# Designing a minibinder against a DMP19 domain

How do you grip a surface where small hydrophobic patches lie among histidines, amides and acidic side chains? A binder has to cover the greasy parts while giving buried polar groups something to replace water. That is the problem posed by this helix-and-loop site on the DNA mimic protein DMP19 C-terminal domain-containing protein from Flavobacteriaceae.

Target sequence: MTEIDFALNQTQDTEIIELVGTVLWNKSSELGSFEALSPPEQTFIYIDIFESELLNGGLFDFFYNTSGAYAHQVLEAYQAIGAYDSVNIVAQAIHCFPELPIPKDIFKRRSYMANLDDTIKTQWENLEVSFLDSKEDIVALLITYIKAHKTRFEY

Starting 90-residue minibinder: NLPKLVRIEEDGITVVSVFVDEDNGKKYLYVYLLIDEDGKKLYRLFRFLIDESADIFTVDLKVKGGPSLKIEVDKDDDIVVYVDGVKYEN

Modelled complex:
């Protein structure tokens, strides 16, 4: 039985997600990068990063911290699992930047953010509320996605 | 690079942004569309690995019910978009 098989056998969906997250974060740490993970494993990791950052500090902190380098990958990840309400929210947040792509360099990205007017910060706050109030079941979509790509999650 | 095209609206599709970005040493073409599906506006991202050996990298993209898109990227990362064969420039 693989670690992913063990995780998928849990009865509570949130426990499944938590255990898959533990496996993948440990795997990425052992391999030394997200790039060494398979594309479906990367999809999970980027969503996990975004939701952790959003819950702790909102969209502002997501873009401000190192996580902001992955903004376009995060959007692609939500699209891959079919979370189109989340795609719409993240895409709107991304297109608040004056230039694209969003800079991977944290200092350049923070420089852009220092010059954003207050209406954009308010828009991000409204998008956060929309994300948190969404009836889109991210946990269920993630579990369906993991099961569909299970052979790409196994050691 | 700055986006070459912003907001081309045709037949229920908006080309919101088109740009090149490098990820882990590889160049990708990013295409953000806003698609009208039964009165609901939905964002879609399409990402393509750029063949850097080609003088012109070309992508053909067709969204159901919308126009045919052709996107060309040259070696300087300059982008040209065609919508139903009509060239669009900034």
């Amino acid at each position: 039985m693989t670690e992913i098989d063990f995780a998928l056998n849990q009865t509570q969906d949130t426990e499944i997600i938590e255990l898959v997250g533990t496996v993948l974060w440990n795997k990425s740490s052992e391999l030394g990068s997200f790039e060494a993970l398979s594309p479906p494993e990367q999809t999970f990791i980027y969503i996990d990063i975004f939701e952790s950052e959003l819950l702790n500090g909102g969209l502002f902190d997501f873009f401000y911290n190192t996580s902001g380098a992955y903004a376009h990958q995060v959007l692609e990840a939500y699209q891959a699992i079919g979370a189109y309400d989340s795609v719409n929210i993240v895409a709107q947040a991304i297109h608040c930047f004056p230039e694209l792509p969003i800079p991977k360099d944290i200092f350049k990205r923070r420089s852009y953010m220092a010059n954003l007017d207050d209406t954009i910060k308010t828009q991000w706050e409204n998008l956060e509320v929309s994300f948190l109030d969404s009836k889109e079941d991210i946990v269920a979509l993630l579990i369906t996605y993991i099961k569909a790509h299970k052979t790409r999650f196994e050691y | 690079n700055l986006p070459k095209l912003v907001r081309i609206e045709e037949d229920g599709i908006t080309v919101v942004s088109v740009f090149v970005d490098e990820d882990n040493g590889k160049k990708y073409l990013y295409v953000y569309l806003l698609i009208d599906e039964d009165g609901k506006k939905l964002y879609r991202l399409f990402r393509f690995l750029i063949d850097e050996s080609a003088d012109i990298f070309t992508v053909d993209l067709k969204v159901k019910g919308g126009p045919s898109l052709k996107i060309e990227v040259d070696k300087d990362d300059d982008i040209v978009v065609y919508v139903d064969g009509v060239k669009y420039e900034n």

Every structure and binding effect here is computed rather than measured. Each step applies script-chosen mutations to the binder that is currently the running best.

## Step 1

The mutations are D to E at position 21, Y to Q at 32, Y to F at 43 and L to S at 45. D21 pairs with target K104, Y32 hydrogen-bonds to target H72, and Y43 and L45 cover target A91 and L75, respectively.

Predicted binding worsens sharply, and no reliable pose emerges. Stripping hydrophobic surface from positions 32 and 45 is a plausible cause.

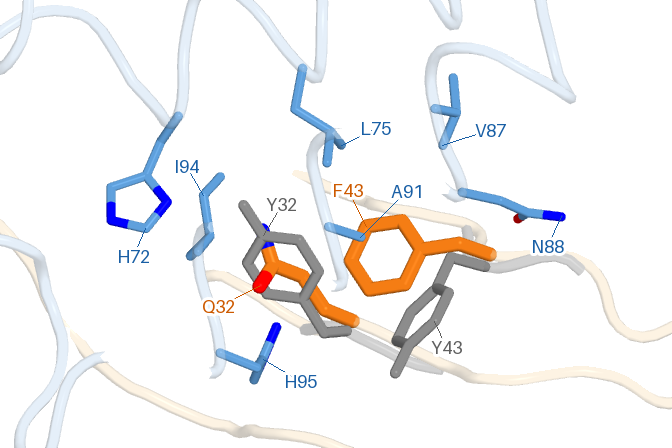
Y to F at 43 and Y to Q at 32, overlaid on the earlier pose near target H72, L75 and A91, with old side chains gray, new ones orange and target residues blue. Here and below, any dashes link polar atoms that lie close in one sampled model; the description keeps to bonds found in a majority of the models.

## Step 2

Next come L to F at position 5, I to Q at 13, L to T at 42 and S to D at 53. L42 grazes target N88; the others make no steady contact.

For this variant, computed affinity improves. F5, on strand 1, lies against target E99 and L100, and T42 meets target N88. Binder R7 gains hydrogen bonds to the target backbone at H95 and F97. The larger ring may reach a loop that leucine cannot, though its contribution isn't isolated. All four mutations carry forward.

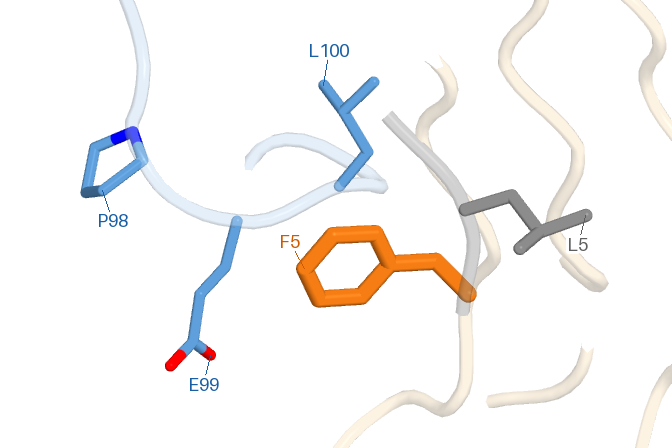
L to F at 5 beside target P98, E99 and L100, with the old binder overlaid on the new pose.

## Step 3

This step changes L to M at position 2, R to Y at 7, S to R at 17 and L to I at 45. L2 brushes target K108, R7 and S17 hydrogen-bond to target H95, and L45 covers target L75 and E76.

The mutant is expected to bind far less avidly than the running best. R17 reaches the target backbone at F97 and P98, but Y7 loses arginine's bonds and F5 leaves target L100. The new contacts apparently cannot compensate.

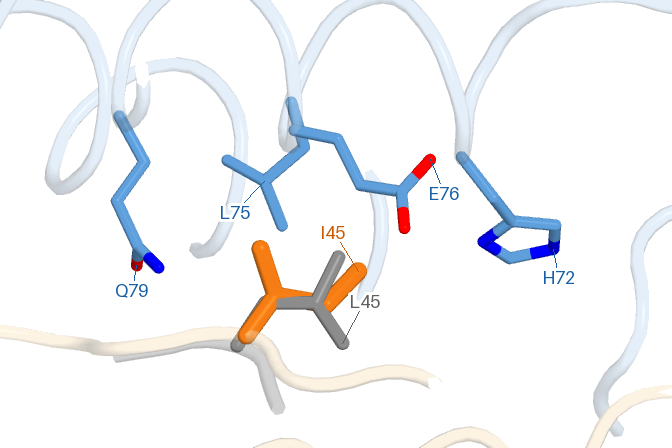
L to I at 45 near target L75, E76 and Q79.

## Step 4

Here we have P to V at position 3, F to Y at 19, E to D at 22 and T to V at 42. P3 and F19 touch target L100 and P101, E22's backbone bonds to target K104, and T42 meets target N88.

This one is predicted to be much looser. Y19 adds a hydrogen bond to target H72, but V3 shifts to target E99, and D22 and V42 hardly reach their partners. Several small losses may add up.

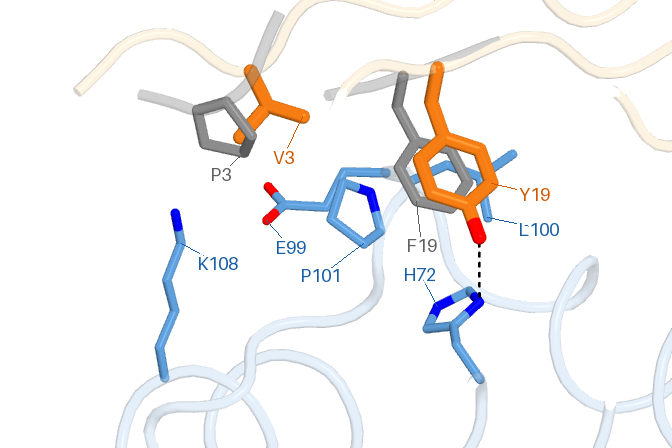
F to Y at 19 and P to V at 3 near target H72, E99, L100 and P101.

## Step 5

The set is S to F at position 17, F to D at 19, K to R at 40 and Y to L at 43. The old residues contact target H95, L100, D85 and A91, respectively.

The change greatly decreases modelled affinity, leaving no dependable pose. Putting a carboxylate against the target's leucine and proline is probably costly.

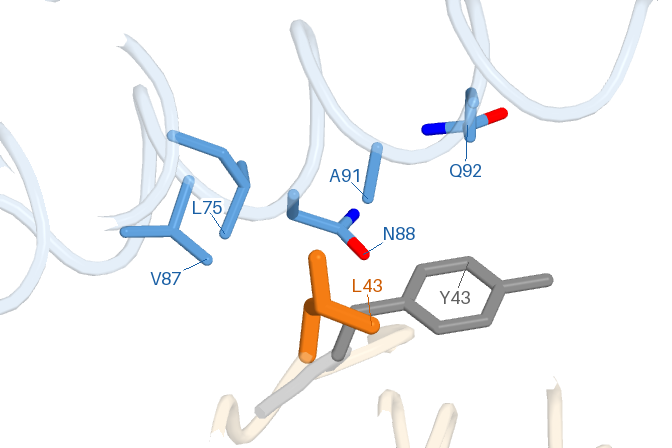
Y to L at 43, overlaid on the earlier pose near target N88, A91 and Q92.

## Step 6

Now take F to Y at positions 5 and 19, Y to F at 43 and D to K at 60. Both phenylalanines touch target L100, Y43 spans target N88, A91 and Q92, and D60 has no steady partner.

Predicted binding worsens. Y5 keeps its contacts, but Y19 loses target H72 and F43's packing shrinks to target A91. That suggests the trouble lies at 19 or 43.

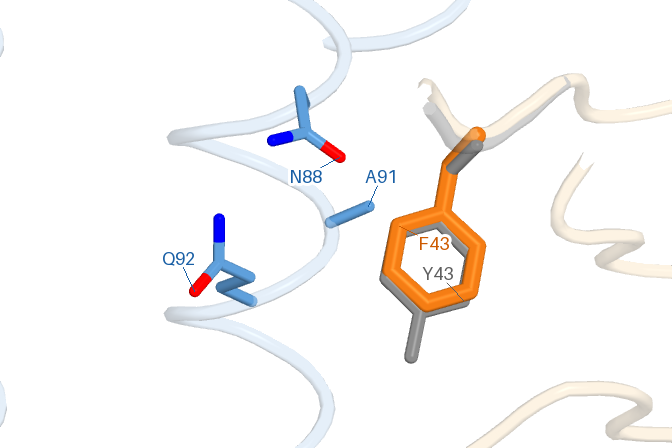
Y to F at 43 beside target N88, A91 and Q92.

## Step 7

The mutations are F to P at position 19, N to T at 24, K to R at 41 and R to P at 47. F19 covers target H72, L100 and P101, N24 touches target E35, K41 grazes target N88, and R47 pairs with target E76.

Computed affinity declines steeply, with no trustworthy pose. Proline lacks a backbone NH, so these substitutions may disrupt strands 2 and 4 as well as removing contacts.

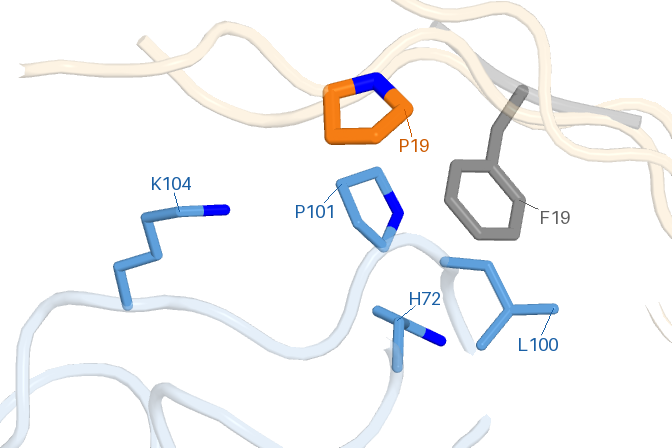
F to P at 19, overlaid on the earlier pose near target H72, L100 and P101.

## Step 8

Next are P to A at position 3, S to A at 17, D to V at 21 and L to I at 45. Their target partners include L100, H95, K104 and L75, respectively.

This mutant is predicted to bind much less avidly. A17 cannot make serine's hydrogen bond, V21 cannot form a salt bridge, and binder K40 loses target D85. Lost polar pairing is a likely explanation.

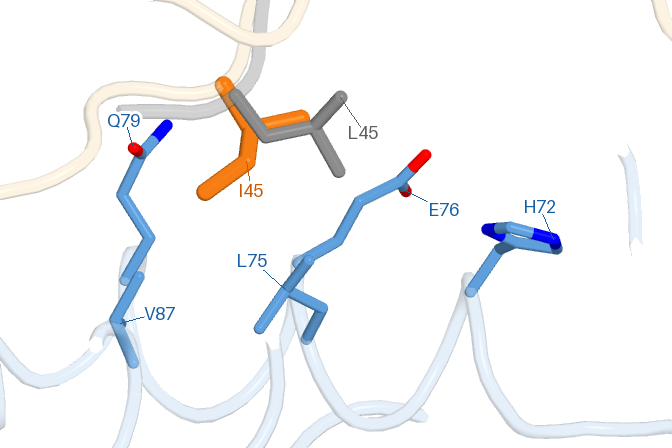
L to I at 45 among target L75, E76, Q79 and V87.

## Step 9

This step makes E to K at position 10, V to I at 16, N to D at 24 and K to P at 41. E10 and V16 lack steady contacts, N24 touches target E35, and K41 skims target N88.

The prediction is a tighter complex than the running best. P41's backbone hydrogen-bonds to target N88, while the other three make no steady contact. Binder T42 gains target Y84, and binder S17 and Y43 settle against target H95. Proline may hold strand 4 in a favorable shape, though that bond also appears in losing variants. All four mutations carry forward.

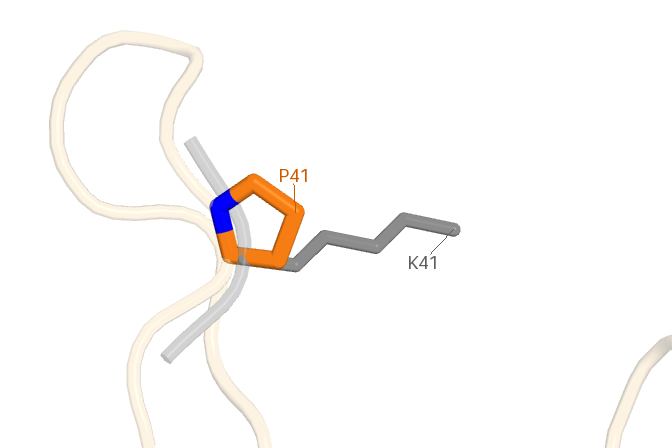
K to P at 41, with no target residue close enough to be drawn.

## Step 10

Here the set is R to K at position 7, F to L at 19, Y to F at 32 and L to D at 45. R7 bonds to the target backbone, F19 and Y32 share target H72, and L45 contacts target L75, E76, Q79 and V87.

The change greatly decreases predicted affinity, and the pose becomes uncertain. Aspartate probably suits neither the hydrophobic patch nor the nearby target E76.

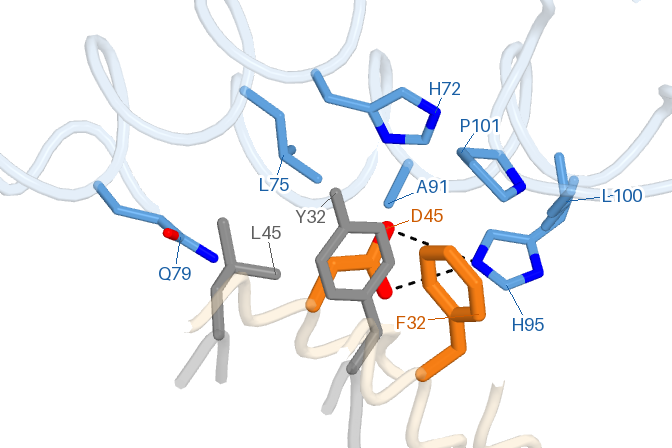
L to D at 45 and Y to F at 32 near target H72, L75 and Q79.

## Step 11

Consider S to M at position 17, D to G at 21, Y to N at 32 and L to R at 45. The originals engage target H95, K104, H72 and L75, respectively.

Modelled binding worsens drastically, without a reliable pose. Losing the short polar side chains and the ring, while placing a charge on a hydrophobic patch, could all contribute.

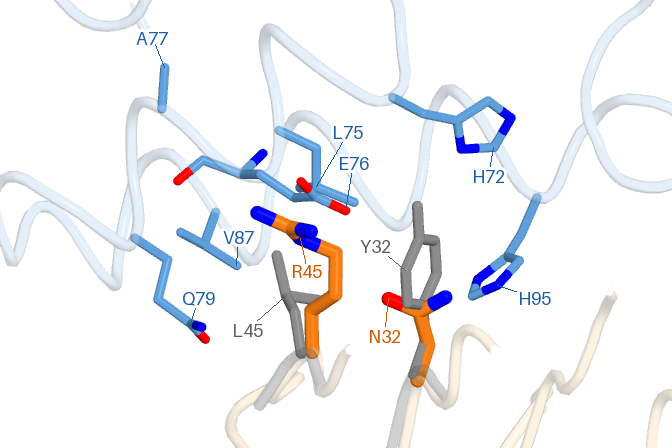
L to R at 45 and Y to N at 32, overlaid on the earlier pose near target H72, L75 and E76.

## Step 12

Now come T to Y at position 14, F to V at 19, Y to E at 30 and Y to I at 43. T14 and Y43 touch target H95, F19 covers target L100, and Y30 rests against target E76.

Computed affinity declines severely, and no convincing pose remains. The interface rings are probably missed, and E30 may repel target E76.

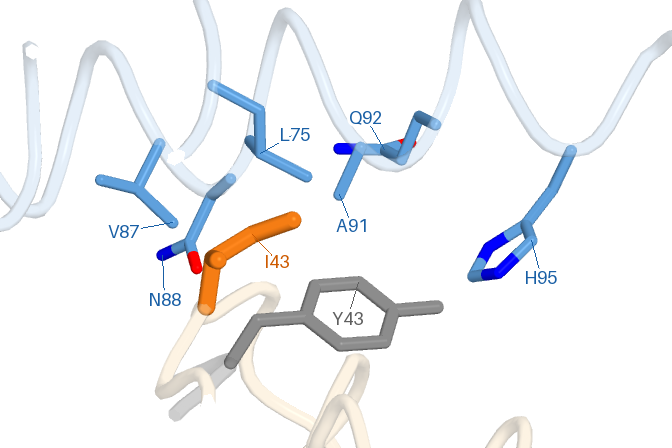
Y to I at 43, overlaid on the earlier pose near target N88, A91 and H95.

## Step 13

The mutations are F to G at position 5, P to E at 41, T to I at 42 and D to N at 78. F5 covers target E99 and L100, P41 bonds to target N88, T42 touches target Y84, and binder D78 has no steady partner.

This mutant is expected to bind less avidly. E41 keeps the backbone bond, but G5 and I42 only brush the target, so lost packing is the likely cost.

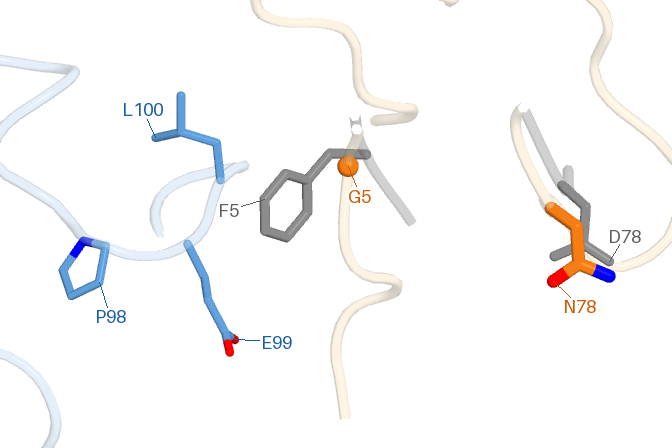
F to G at 5 and D to N at 78, with target P98, E99 and L100.

## Step 14

Next are F to I at position 19, Y to E at 30, Y to F at 43 and R to L at 44. The old side chains lie against target L100, E76, A91 and Y84, respectively.

The prediction is far looser binding, with no dependable pose. As in step 12, removing the ring at 19 and bringing an acid toward target E76 may be responsible.

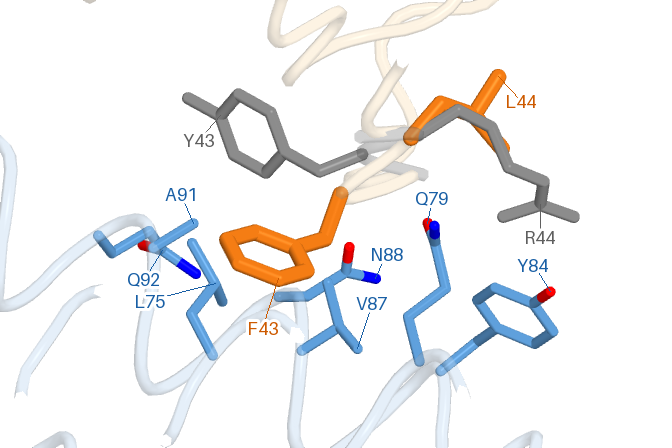
Y to F at 43 and R to L at 44, overlaid on the earlier pose near target Y84, N88 and A91.

## Step 15

This step makes F to Y at position 5, E to D at 37, D to T at 60 and K to D at 64. Only F5 has steady contacts, with target E99 and L100.

The change leaves predicted affinity about the same, and the running best stays. Y5 retains the packing and adds a hydrogen bond to the backbone of target P98. Either ring seems acceptable, perhaps because the new bond merely replaces one to water.

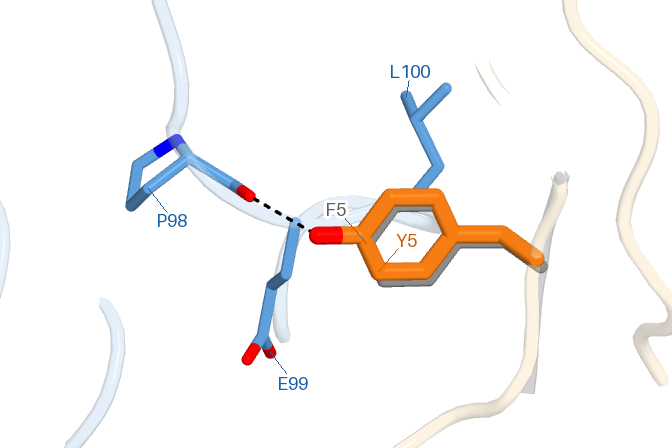
F to Y at 5 beside target P98, E99 and L100.

## Step 16

Here we have E to M at position 22, Y to H at 32, K to R at 40 and L to F at 45. E22 grazes target K104, Y32 bonds to target H72, K40 pairs with target D85, and L45 covers target L75.

Predicted binding worsens greatly. R40 keeps the salt bridge and F45 reaches target A91, but H32 switches to target H95, which loses its hydrogen bonds from binder R7 and S17. Disturbing that network probably hurts.

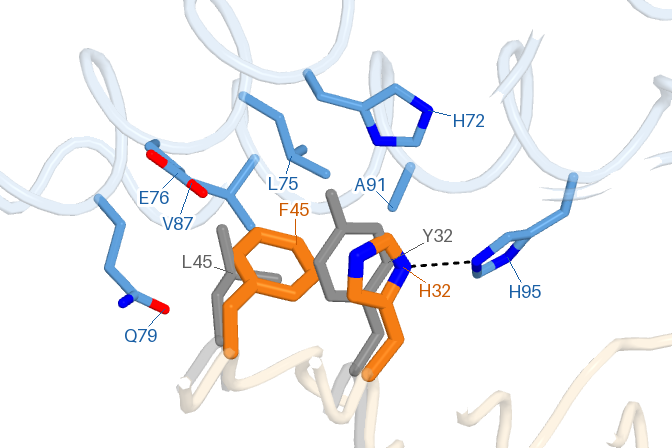
L to F at 45 and Y to H at 32 near target H72, L75, A91 and H95.

## Step 17

The set is P to V at position 3, S to A at 17, F to L at 19 and D to E at 21. The originals contact target E99, H95, L100 and K104, respectively.

Computed affinity declines sharply, with no reliable pose. These substitutions look mild, but together they may spoil the fit of strand 2 against the target.

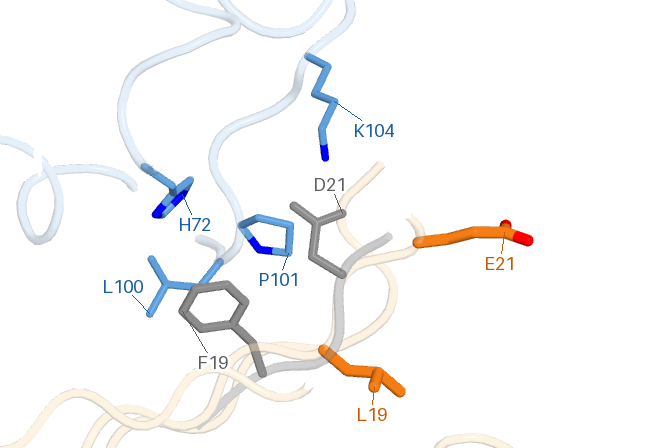
F to L at 19 and D to E at 21, overlaid on the earlier pose near target H72, L100, P101 and K104.

## What this target wants

The overall best is the step 9 design, which carries the mutations from steps 2 and 9 and is predicted to bind far better than the start.

Final sequence: NLPKFVRIEKDGQTVISVFVDEDDGKKYLYVYLLIDEDGKPTYRLFRFLIDEDADIFTVDLKVKGGPSLKIEVDKDDDIVVYVDGVKYEN

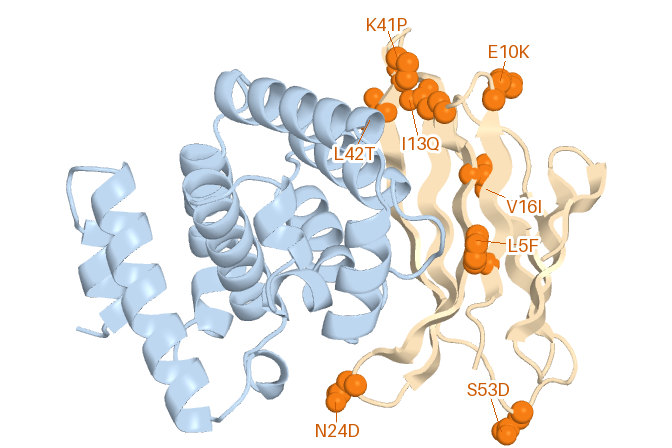
The final complex, with the target pale blue, the binder pale orange and side chains that differ from the start as orange spheres.

The predictions favor an aromatic and aliphatic center: F19 against target H72, L100 and P101, Y32 bonded to target H72, Y43 over target A91 and H95, and L45 against target L75 and V87. Strand 4 adds backbone hydrogen bonds to target N88 and Q79, with proline at 41 and threonine at 42 in the best design.

Around that center, they favor phenylalanine or tyrosine at 5, arginine at 7 to reach the target backbone, and a small hydroxyl at 17 for target H95. Binder D21 and K40 complement target K104 and D85.

They argue against charges at 19 or 45, an acid at 30, and prolines at 19 or 47. Every variant that alters 17, 19, 21, 32, 43 or 45 fares worse, even with conservative swaps, although grouped mutations prevent assigning individual blame. Both predicted gains come from keeping those residues and changing positions with little or no previous contact.